Tuning a minibinder against a Suessiales NYN domain-containing protein

The target, an NYN domain-containing protein from Suessiales (possibly a single domain of it), has this sequence: MAKRCTLLMDSDVHGPPSWPVALEVVRSEGSLVSASIFIAEGTGFTMDTDWGKRLQELGIEPKVVPAKEASIELCAEAMRLVMEEDVNVVCLAVKEDDFATLSQKLRTAGNTAGKQFSILEIGSLGDS

The starting binder is 89 residues long: SREEQRRVKDDLLELFRAVRNALRLRGRHDRAAKLQALIRRVERIEDLAEIVRVVEAAFPEMSPETRRINADELERILRRAREVLAADA

Backbone model:
Amino acid sequence: MAKRCTLLMDSDVHGPPSWPVALEVVRSEGSLVSASIFIAEGTGFTMDTDWGKRLQELGIEPKVVPAKEASIELCAEAMRLVMEEDVNVVCLAVKEDDFATLSQKLRTAGNTAGKQFSILEIGSLGDS
Amino acid sequence: SREEQRRVKDDLLELFRAVRNALRLRGRHDRAAKLQALIRRVERIEDLAEIVRVVEAAFPEMSPETRRINADELERILRRAREVLAADA
């Protein structure tokens, strides 16, 4: 079965130098179906900024969300991709402390939906 | 400017930390440890010109896999570093 991968990134921990590395990791895992980065409202982001231009160059879709809702929106997009786009590998580039919680929420949602997929941690930021 | 030099250094470190994490994910712990040592060395250097020299000397000693993951973004950052250094000279 071909691996159909999505990359979901939290902009709070992953700036422009890390983006092409994350894409490389995902592409070595399987076919990249989509790549998205969740950016908090009020950061000054637009498509005309240096970030916007780099994201467009890399093919990463910016998703501007309220700051407190980034985890909720990330999980919703992941499940949409699993359900609607046949994604079977969800690659998360998020805070280390958030990864365990997000993974558990996604596994619970997948079990409820009867969907099989794996979760890959991208860019653990711990020094240890 | 000093601010631009600091931003270039920060970007370089972010790239190397991302690559270190990719190496850890792939089970390349010896290569990740070597890159972590380079990260710590660069963190201690304030002079951007010296950082560029250290990184350029380290790059050929990296494994082919480590070089491939780094290559395009590292070239972009080093090019920016040289532009900043030329403007500040």

The site includes a helical stretch of the target from Pro17 to Ser28, the loop before it, Arg54 and Glu57 on another helix, and the tail that runs on from Leu120. The binder meets it with helices 1 and 4. All structures and binding effects here are computed, and only experiments could confirm them. Each variant mutates the current lead, meaning the best binder so far, and is compared with it.

1. What's the likely effect of Glu14Met? Likely a large loss in binding. Glu14, on binder helix 1, lies against target Gly15 and Pro17 and hydrogen-bonds to the Gly15 backbone. Methionine keeps the packing and adds target Ser18, but gives up the bond. Further along, binder Leu25 leaves target Leu120, and binder Arg26 loses its hydrogen bond to target Ser28, so the cost may arise beyond position 14.

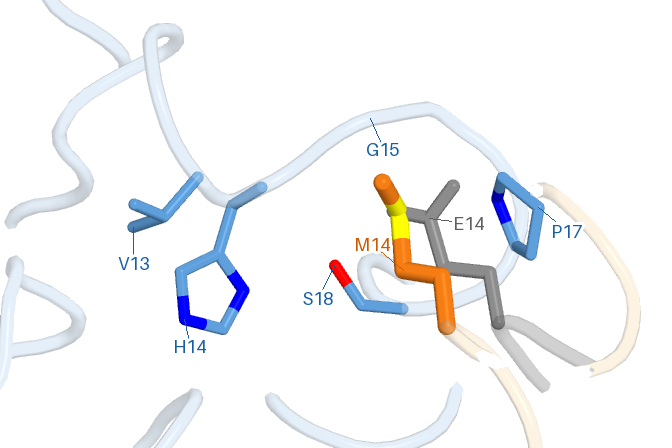
Glu14Met, with the old side chain in gray, the new one in orange, and target residues including Gly15, Pro17 and Ser18 in blue. Here and below, any dashes link polar atoms that lie close in one sampled model; the text follows the consensus of the predictions, so the two can differ.

2. What do Leu15Arg and Leu25Met together do to binding? They are predicted to impair it severely. On helix 1, Leu15 only grazes target Pro17 and Val21, while Leu25 rests on target Leu120. The variant cannot be placed reliably on the target. A charge beside a nonpolar patch could be costly, but neither mutation can be blamed alone.

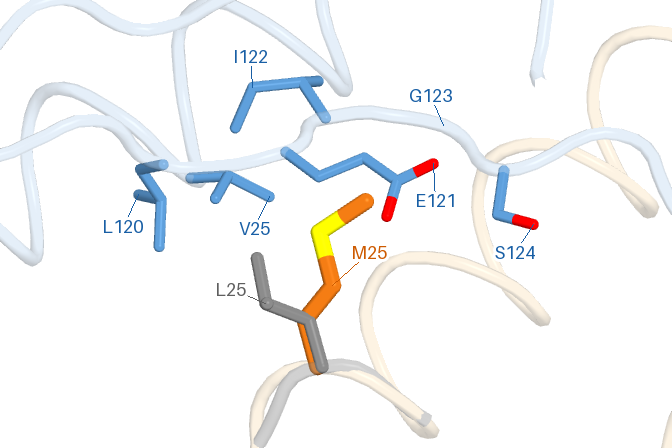
Leu25Met, overlaid on the earlier design's pose, near target Val25 and Leu120.

3. Would Leu12Val with Arg17Lys strengthen the binder's grip? Yes, the pair strengthens predicted binding. Neither helix 1 position holds a steady contact with the target before or after, so direct contacts do not explain the gain, and the two effects cannot be separated. Both mutations pass into the current lead.

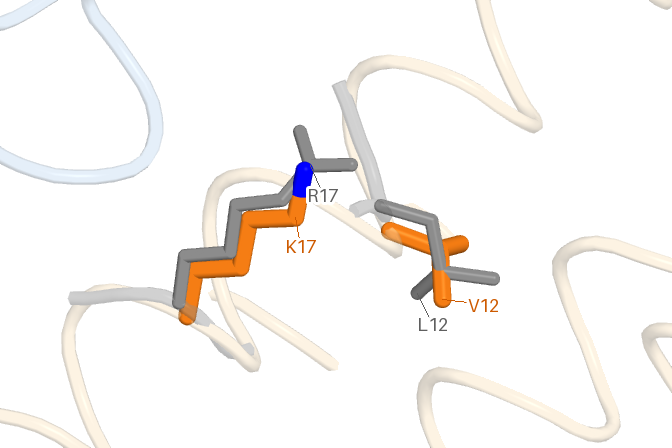
Leu12Val and Arg17Lys, with no target residue close enough to draw.

4. What verdict would you give Ala18Met with Ile69Val? Unfavourable; modelled binding falls sharply. Ala18 on helix 1 nestles against target Ser18 and Val21, and Ile69 on helix 4 meets target Val21 and Glu24. In the variant the binder shifts, neither new residue keeps a steady contact, and binder Val19 also comes off target Val21. Methionine may be too big or valine too short; this pair cannot tell us which.

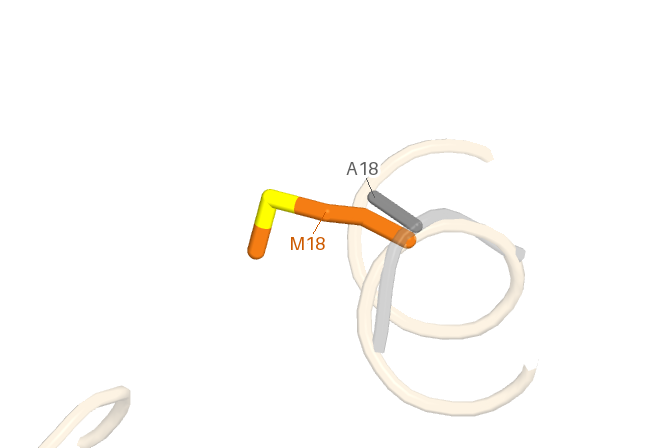
Ala18Met, with the old binder overlaid on the new pose and no target residue near enough to draw.

5. What is the expected binding outcome of Arg20Met? Probably diminished binding. In the current lead, Arg20 on helix 1 forms a salt bridge with Asp127 in the target's tail. Uncharged methionine merely brushes that aspartate, and binder Leu25 loses target Leu120. Length alone seems a poor substitute for arginine's charged, hydrogen-bonding tip.

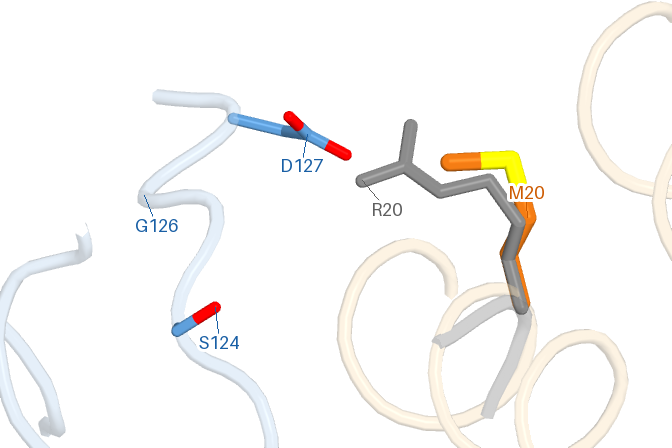
Arg20Met beside target Ser124, Gly126 and Asp127.

6. What's the likely effect of Ala22Ile? A large loss in binding is predicted. Ala22 on helix 1 scarcely reaches target Val21 and Val25, whereas isoleucine packs against both. However, binder Arg20, Leu25 and Ile69 lose target Asp127, Leu120 and Glu24, respectively. The branched side chain may act as a wedge, gaining local contact at the expense of the wider fit.

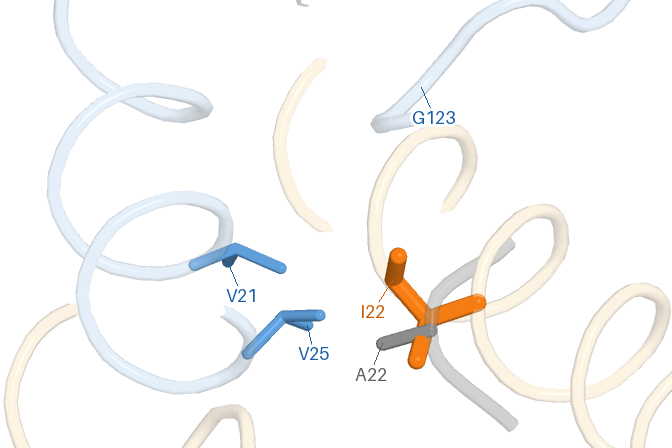
Ala22Ile with target Val21, Val25 and Gly123.

7. What do Leu15Arg and Arg76Trp together do to binding? They greatly impair it in the prediction. Leu15 sits at the edge of target Pro17 and Val21, and Arg76 on helix 4 lies along target Arg54 while forming a salt bridge with target Glu57. No dependable bound arrangement emerges for the variant. Both variants carrying Leu15Arg behave this way, which makes it a suspect, though it is not tested alone.

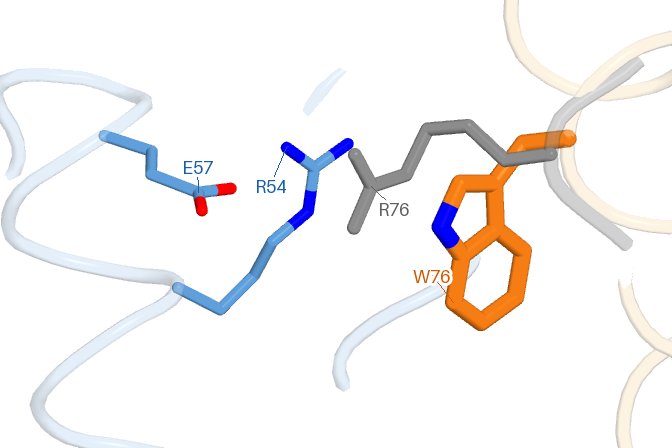
Arg76Trp, overlaid on the earlier design's pose, with target Arg54 and Glu57.

8. Would Glu14Ile tighten the hold on the target? No, predicted binding stays roughly where it is, and the current lead keeps Glu14. Isoleucine gives up target Gly15 and lies against target Pro17, Ser18 and Leu125. Binder Ile77 gains target Pro17, while binder Arg20 and Ile69 lose target Asp127 and Glu24. New nonpolar packing may offset the losses. Since isoleucine also lacks the backbone hydrogen bond, its absence cannot by itself explain the methionine result.

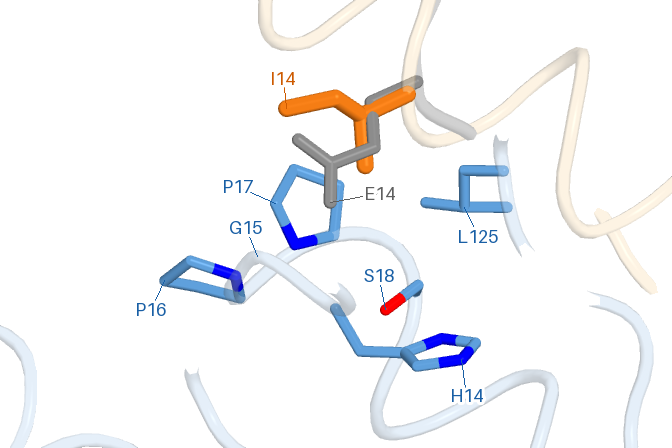
Glu14Ile among target Gly15, Pro17, Ser18 and Leu125.

9. What verdict does Arg76Met deserve? Unfavourable; computed binding goes down. Methionine removes a positive charge from beside target Arg54, but it hardly touches that residue and cannot form the salt bridge to target Glu57. Binder Glu14 gains target Ser18, while binder Arg20, Leu25 and Ile69 lose target Asp127, Leu120 and Glu24. Arginine's bridge and packing appear to outweigh the repulsion between like charges.

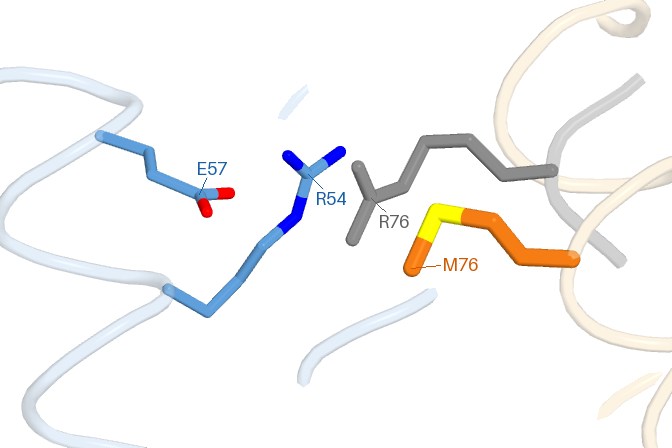
Arg76Met next to target Arg54 and Glu57.

10. What outcome should we expect from Leu25Met with Glu73Phe? Probably much weaker binding. Leu25 contacts target Leu120, while Glu73 on helix 4 leans on target Pro17 and Pro20 and forms a salt bridge with target Arg54. The variant's position on the target is uncertain. Phenylalanine cannot supply that bridge, a plausible cost, but Leu25Met also appears in variant 2 and may contribute.

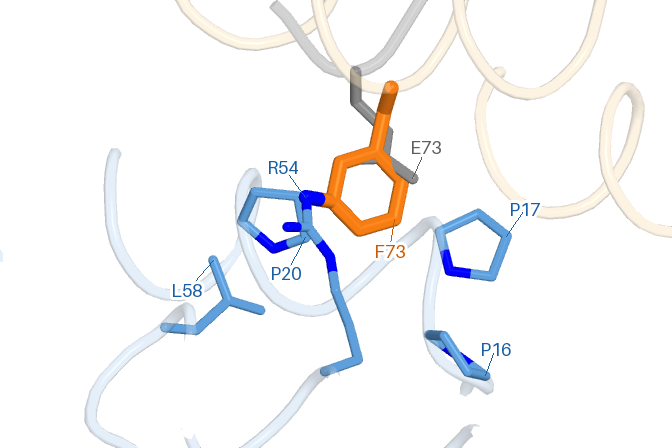
Glu73Phe with target Pro17, Pro20 and Arg54.

11. What's the likely effect of Val19Ile? Likely a steep loss in binding. Val19 on helix 1 sits against target Val21, and with isoleucine there is no trustworthy placement from which to read new contacts. The mutation adds just a methylene group and preserves the nonpolar character, which suggests that this spot has little spare room.

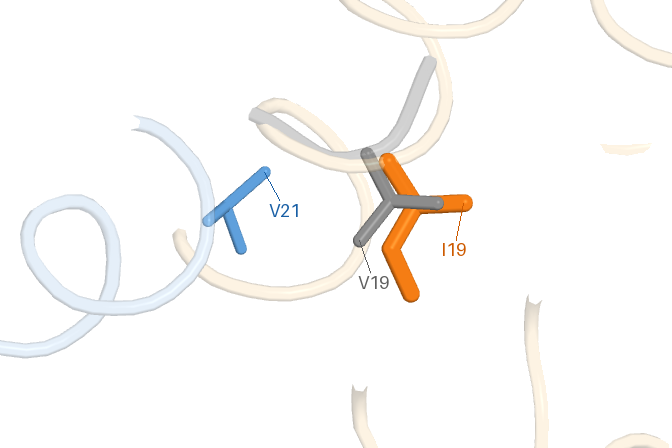
Val19Ile, overlaid on the earlier design's pose, beside target Val21.

12. What does Asn70Met do to binding? It is predicted to enhance it. Neither asparagine nor methionine at this helix 4 position makes lasting contact with the target, so the contacts offer no explanation. Methionine generally suits helices better and might steady the one carrying binder Ile69, Glu73 and Arg76, but that is conjecture. Met70 joins the current lead.

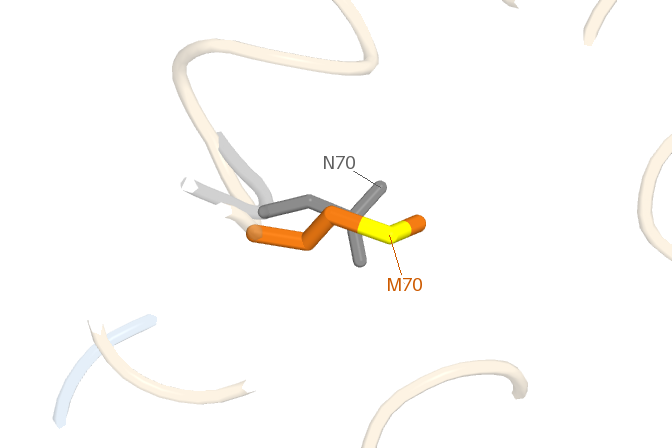
Asn70Met, with no target residue within drawing distance.

13. Would Asn21Asp strengthen how the binder grips the target? Yes, modelled binding is stronger. Asn21 on helix 1 rests on target Gly123 and hydrogen-bonds to the backbone of target Gly123 and Ser124. Aspartate keeps the packing and bonds to the backbone of target Ser124 and Leu125, while Gln36 on binder helix 2 gains a bond to the backbone of target Asp127. A carboxylate accepts hydrogen bonds at both oxygens, which probably suits the backbone NH groups of this loop. Asp21 is carried forward.

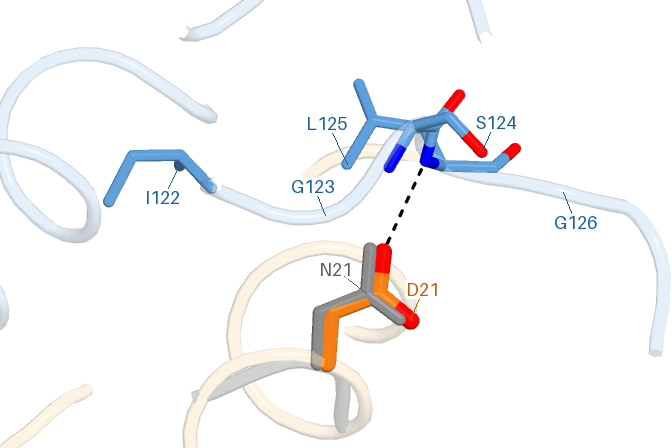
Asn21Asp alongside target Gly123, Ser124 and Leu125.

14. How would you judge Lys17Thr? Unfavourable; predicted binding drops. Although Lys17 has no steady partner when first introduced, in the current lead it lies against target Leu125 and forms a salt bridge with target Asp127. Threonine does neither. Binder Glu14 and Asp21 also lose their links to target Leu125, and binder Arg24 its bond to the backbone of target Ser128. Lysine's reach and charge may help hold the tail in place for its neighbours.

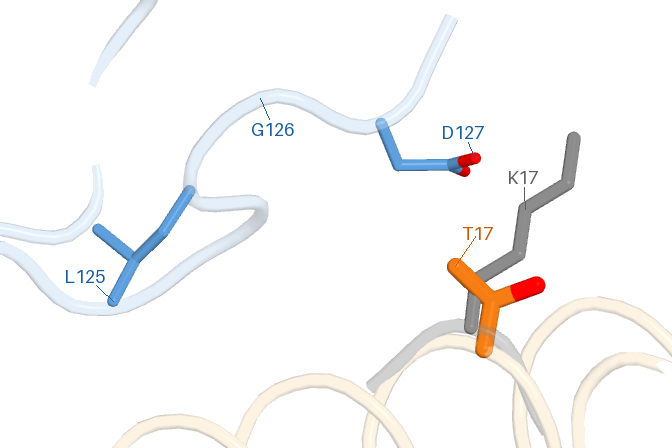
Lys17Thr near target Leu125, Gly126 and Asp127.

15. What is the expected outcome of Asp21Phe? Probably reduced binding. The ring settles against target Ile122 and Gly123 but cannot reproduce aspartate's hydrogen bonds to the backbone. Binder Lys17, Arg24 and Gln36 lose polar links to the target's tail, although binder Glu14 gains a bond to target Ser18 and binder Arg20 bridges to target Asp127. These gains apparently fall short of replacing the polar network.

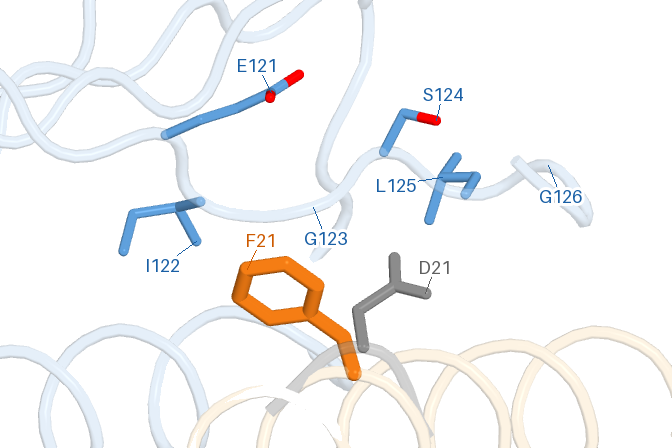
Asp21Phe with target Ile122, Gly123, Ser124 and Leu125.

16. What's the likely effect of Ala18Gln? A major loss in binding is expected. Alanine's methyl group fits against target Ser18 and Val21, and with the longer, polar glutamine the binder finds no convincing position. This single mutation agrees with variant 4, which also enlarges residue 18, and suggests that the close approach needs a small side chain.

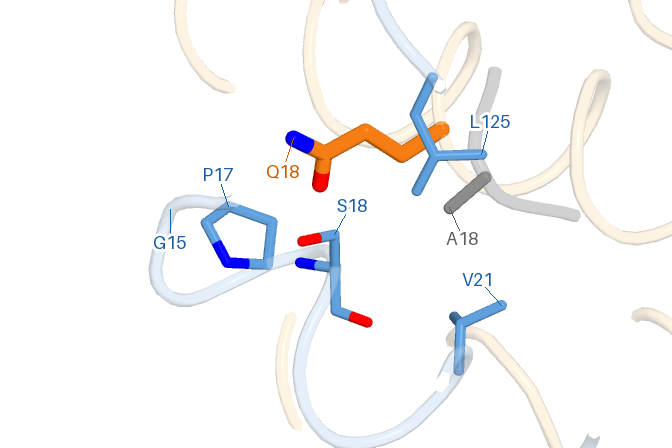
Ala18Gln amid target Pro17, Ser18 and Val21.

17. What does Asp21Thr do to binding? It impairs computed binding heavily. Threonine touches target Leu125 and bonds to its backbone, but lets go of target Gly123 and Ser124. Binder Glu14 and Lys17 come off target Leu125, and the salt bridge to target Asp127 passes from binder Lys17 to Arg24. Aspartate and asparagine engage both target Gly123 and Ser124, phenylalanine only the former and threonine neither, so that stretch seems especially important.

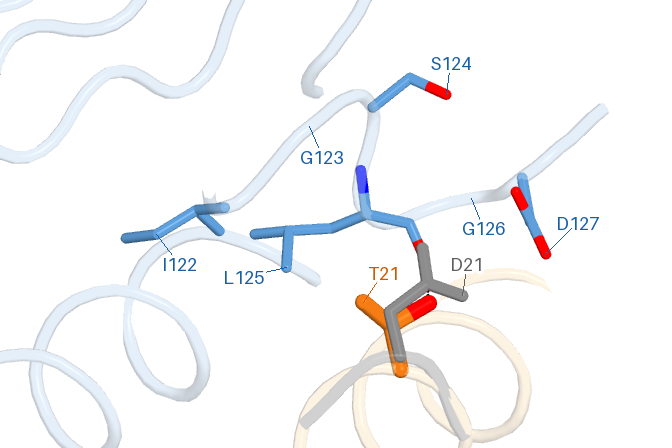
Asp21Thr beside the target stretch from Ile122 to Asp127.

18. Would Arg20Leu strengthen the grip? No, it is predicted to weaken it greatly. In the current lead, Arg20 hydrogen-bonds to the backbone of target Gly126, whereas leucine finds no steady partner. Binder Asp21 and Arg24 lose their bonds to the backbone of target Leu125 and Ser128, and binder Leu25 leaves target Leu120. As with methionine, a nonpolar side chain here seems unable to secure the tail.

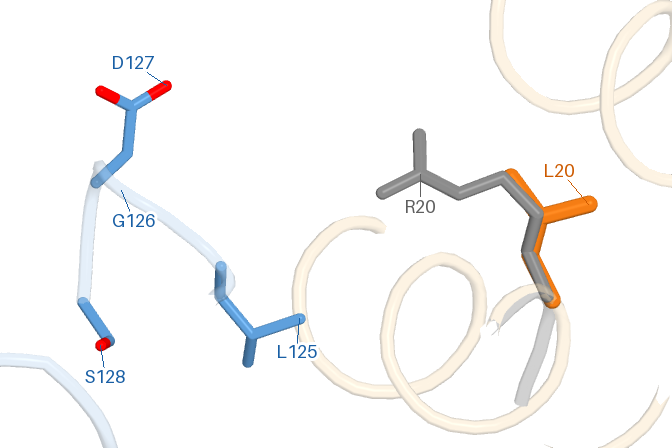
Arg20Leu with target Leu125, Gly126, Asp127 and Ser128.

The best design carries Leu12Val, Arg17Lys, Asn21Asp and Asn70Met. Its interface is modelled with confidence, and it is predicted to bind far better than the starting binder: SREEQRRVKDDVLELFKAVRDALRLRGRHDRAAKLQALIRRVERIEDLAEIVRVVEAAFPEMSPETRRIMADELERILRRAREVLAADA

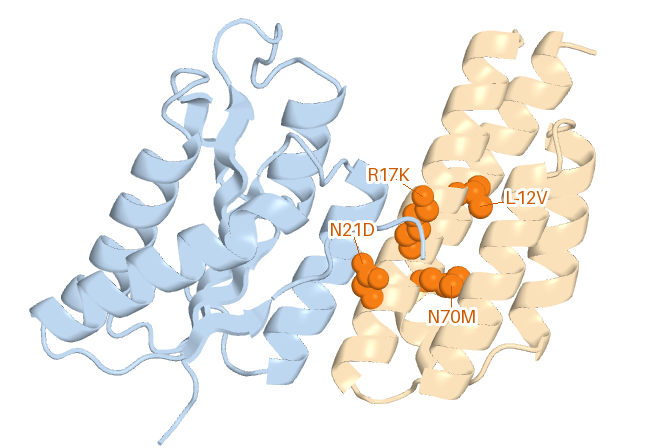
The whole final complex, with the target in pale blue, the binder in pale orange and the side chains that differ from the start as orange spheres.

The predictions favour a snug nonpolar fit around target Val21, supplied by binder Ala18, Val19 and Ile69, with a small Ala22 alongside and Leu25 resting on target Leu120. Binder position 14, beside target Pro17, accepts glutamate or isoleucine but fares poorly with methionine. On binder helix 4, the favoured residues are the charged Glu73 and Arg76, paired with target Arg54 and Glu57.

At the target's tail, the predictions prefer polar binder residues: aspartate at 21 for the backbone of target Ser124 and Leu125, lysine at 17 for target Asp127, and arginine at 20 for the backbone of target Gly126, supported by binder Arg24 and Gln36. They also favour binder Met70, despite its lack of steady target contact; Val12 is tested only together with Lys17.

They argue against enlarging binder residues 18, 19 or 22, putting nonpolar side chains at 20 or 76, and using threonine at 17 or 21 or phenylalanine at 21. Leu15Arg, Leu25Met, Ile69Val and Glu73Phe also call for caution, although each appears only in paired mutations.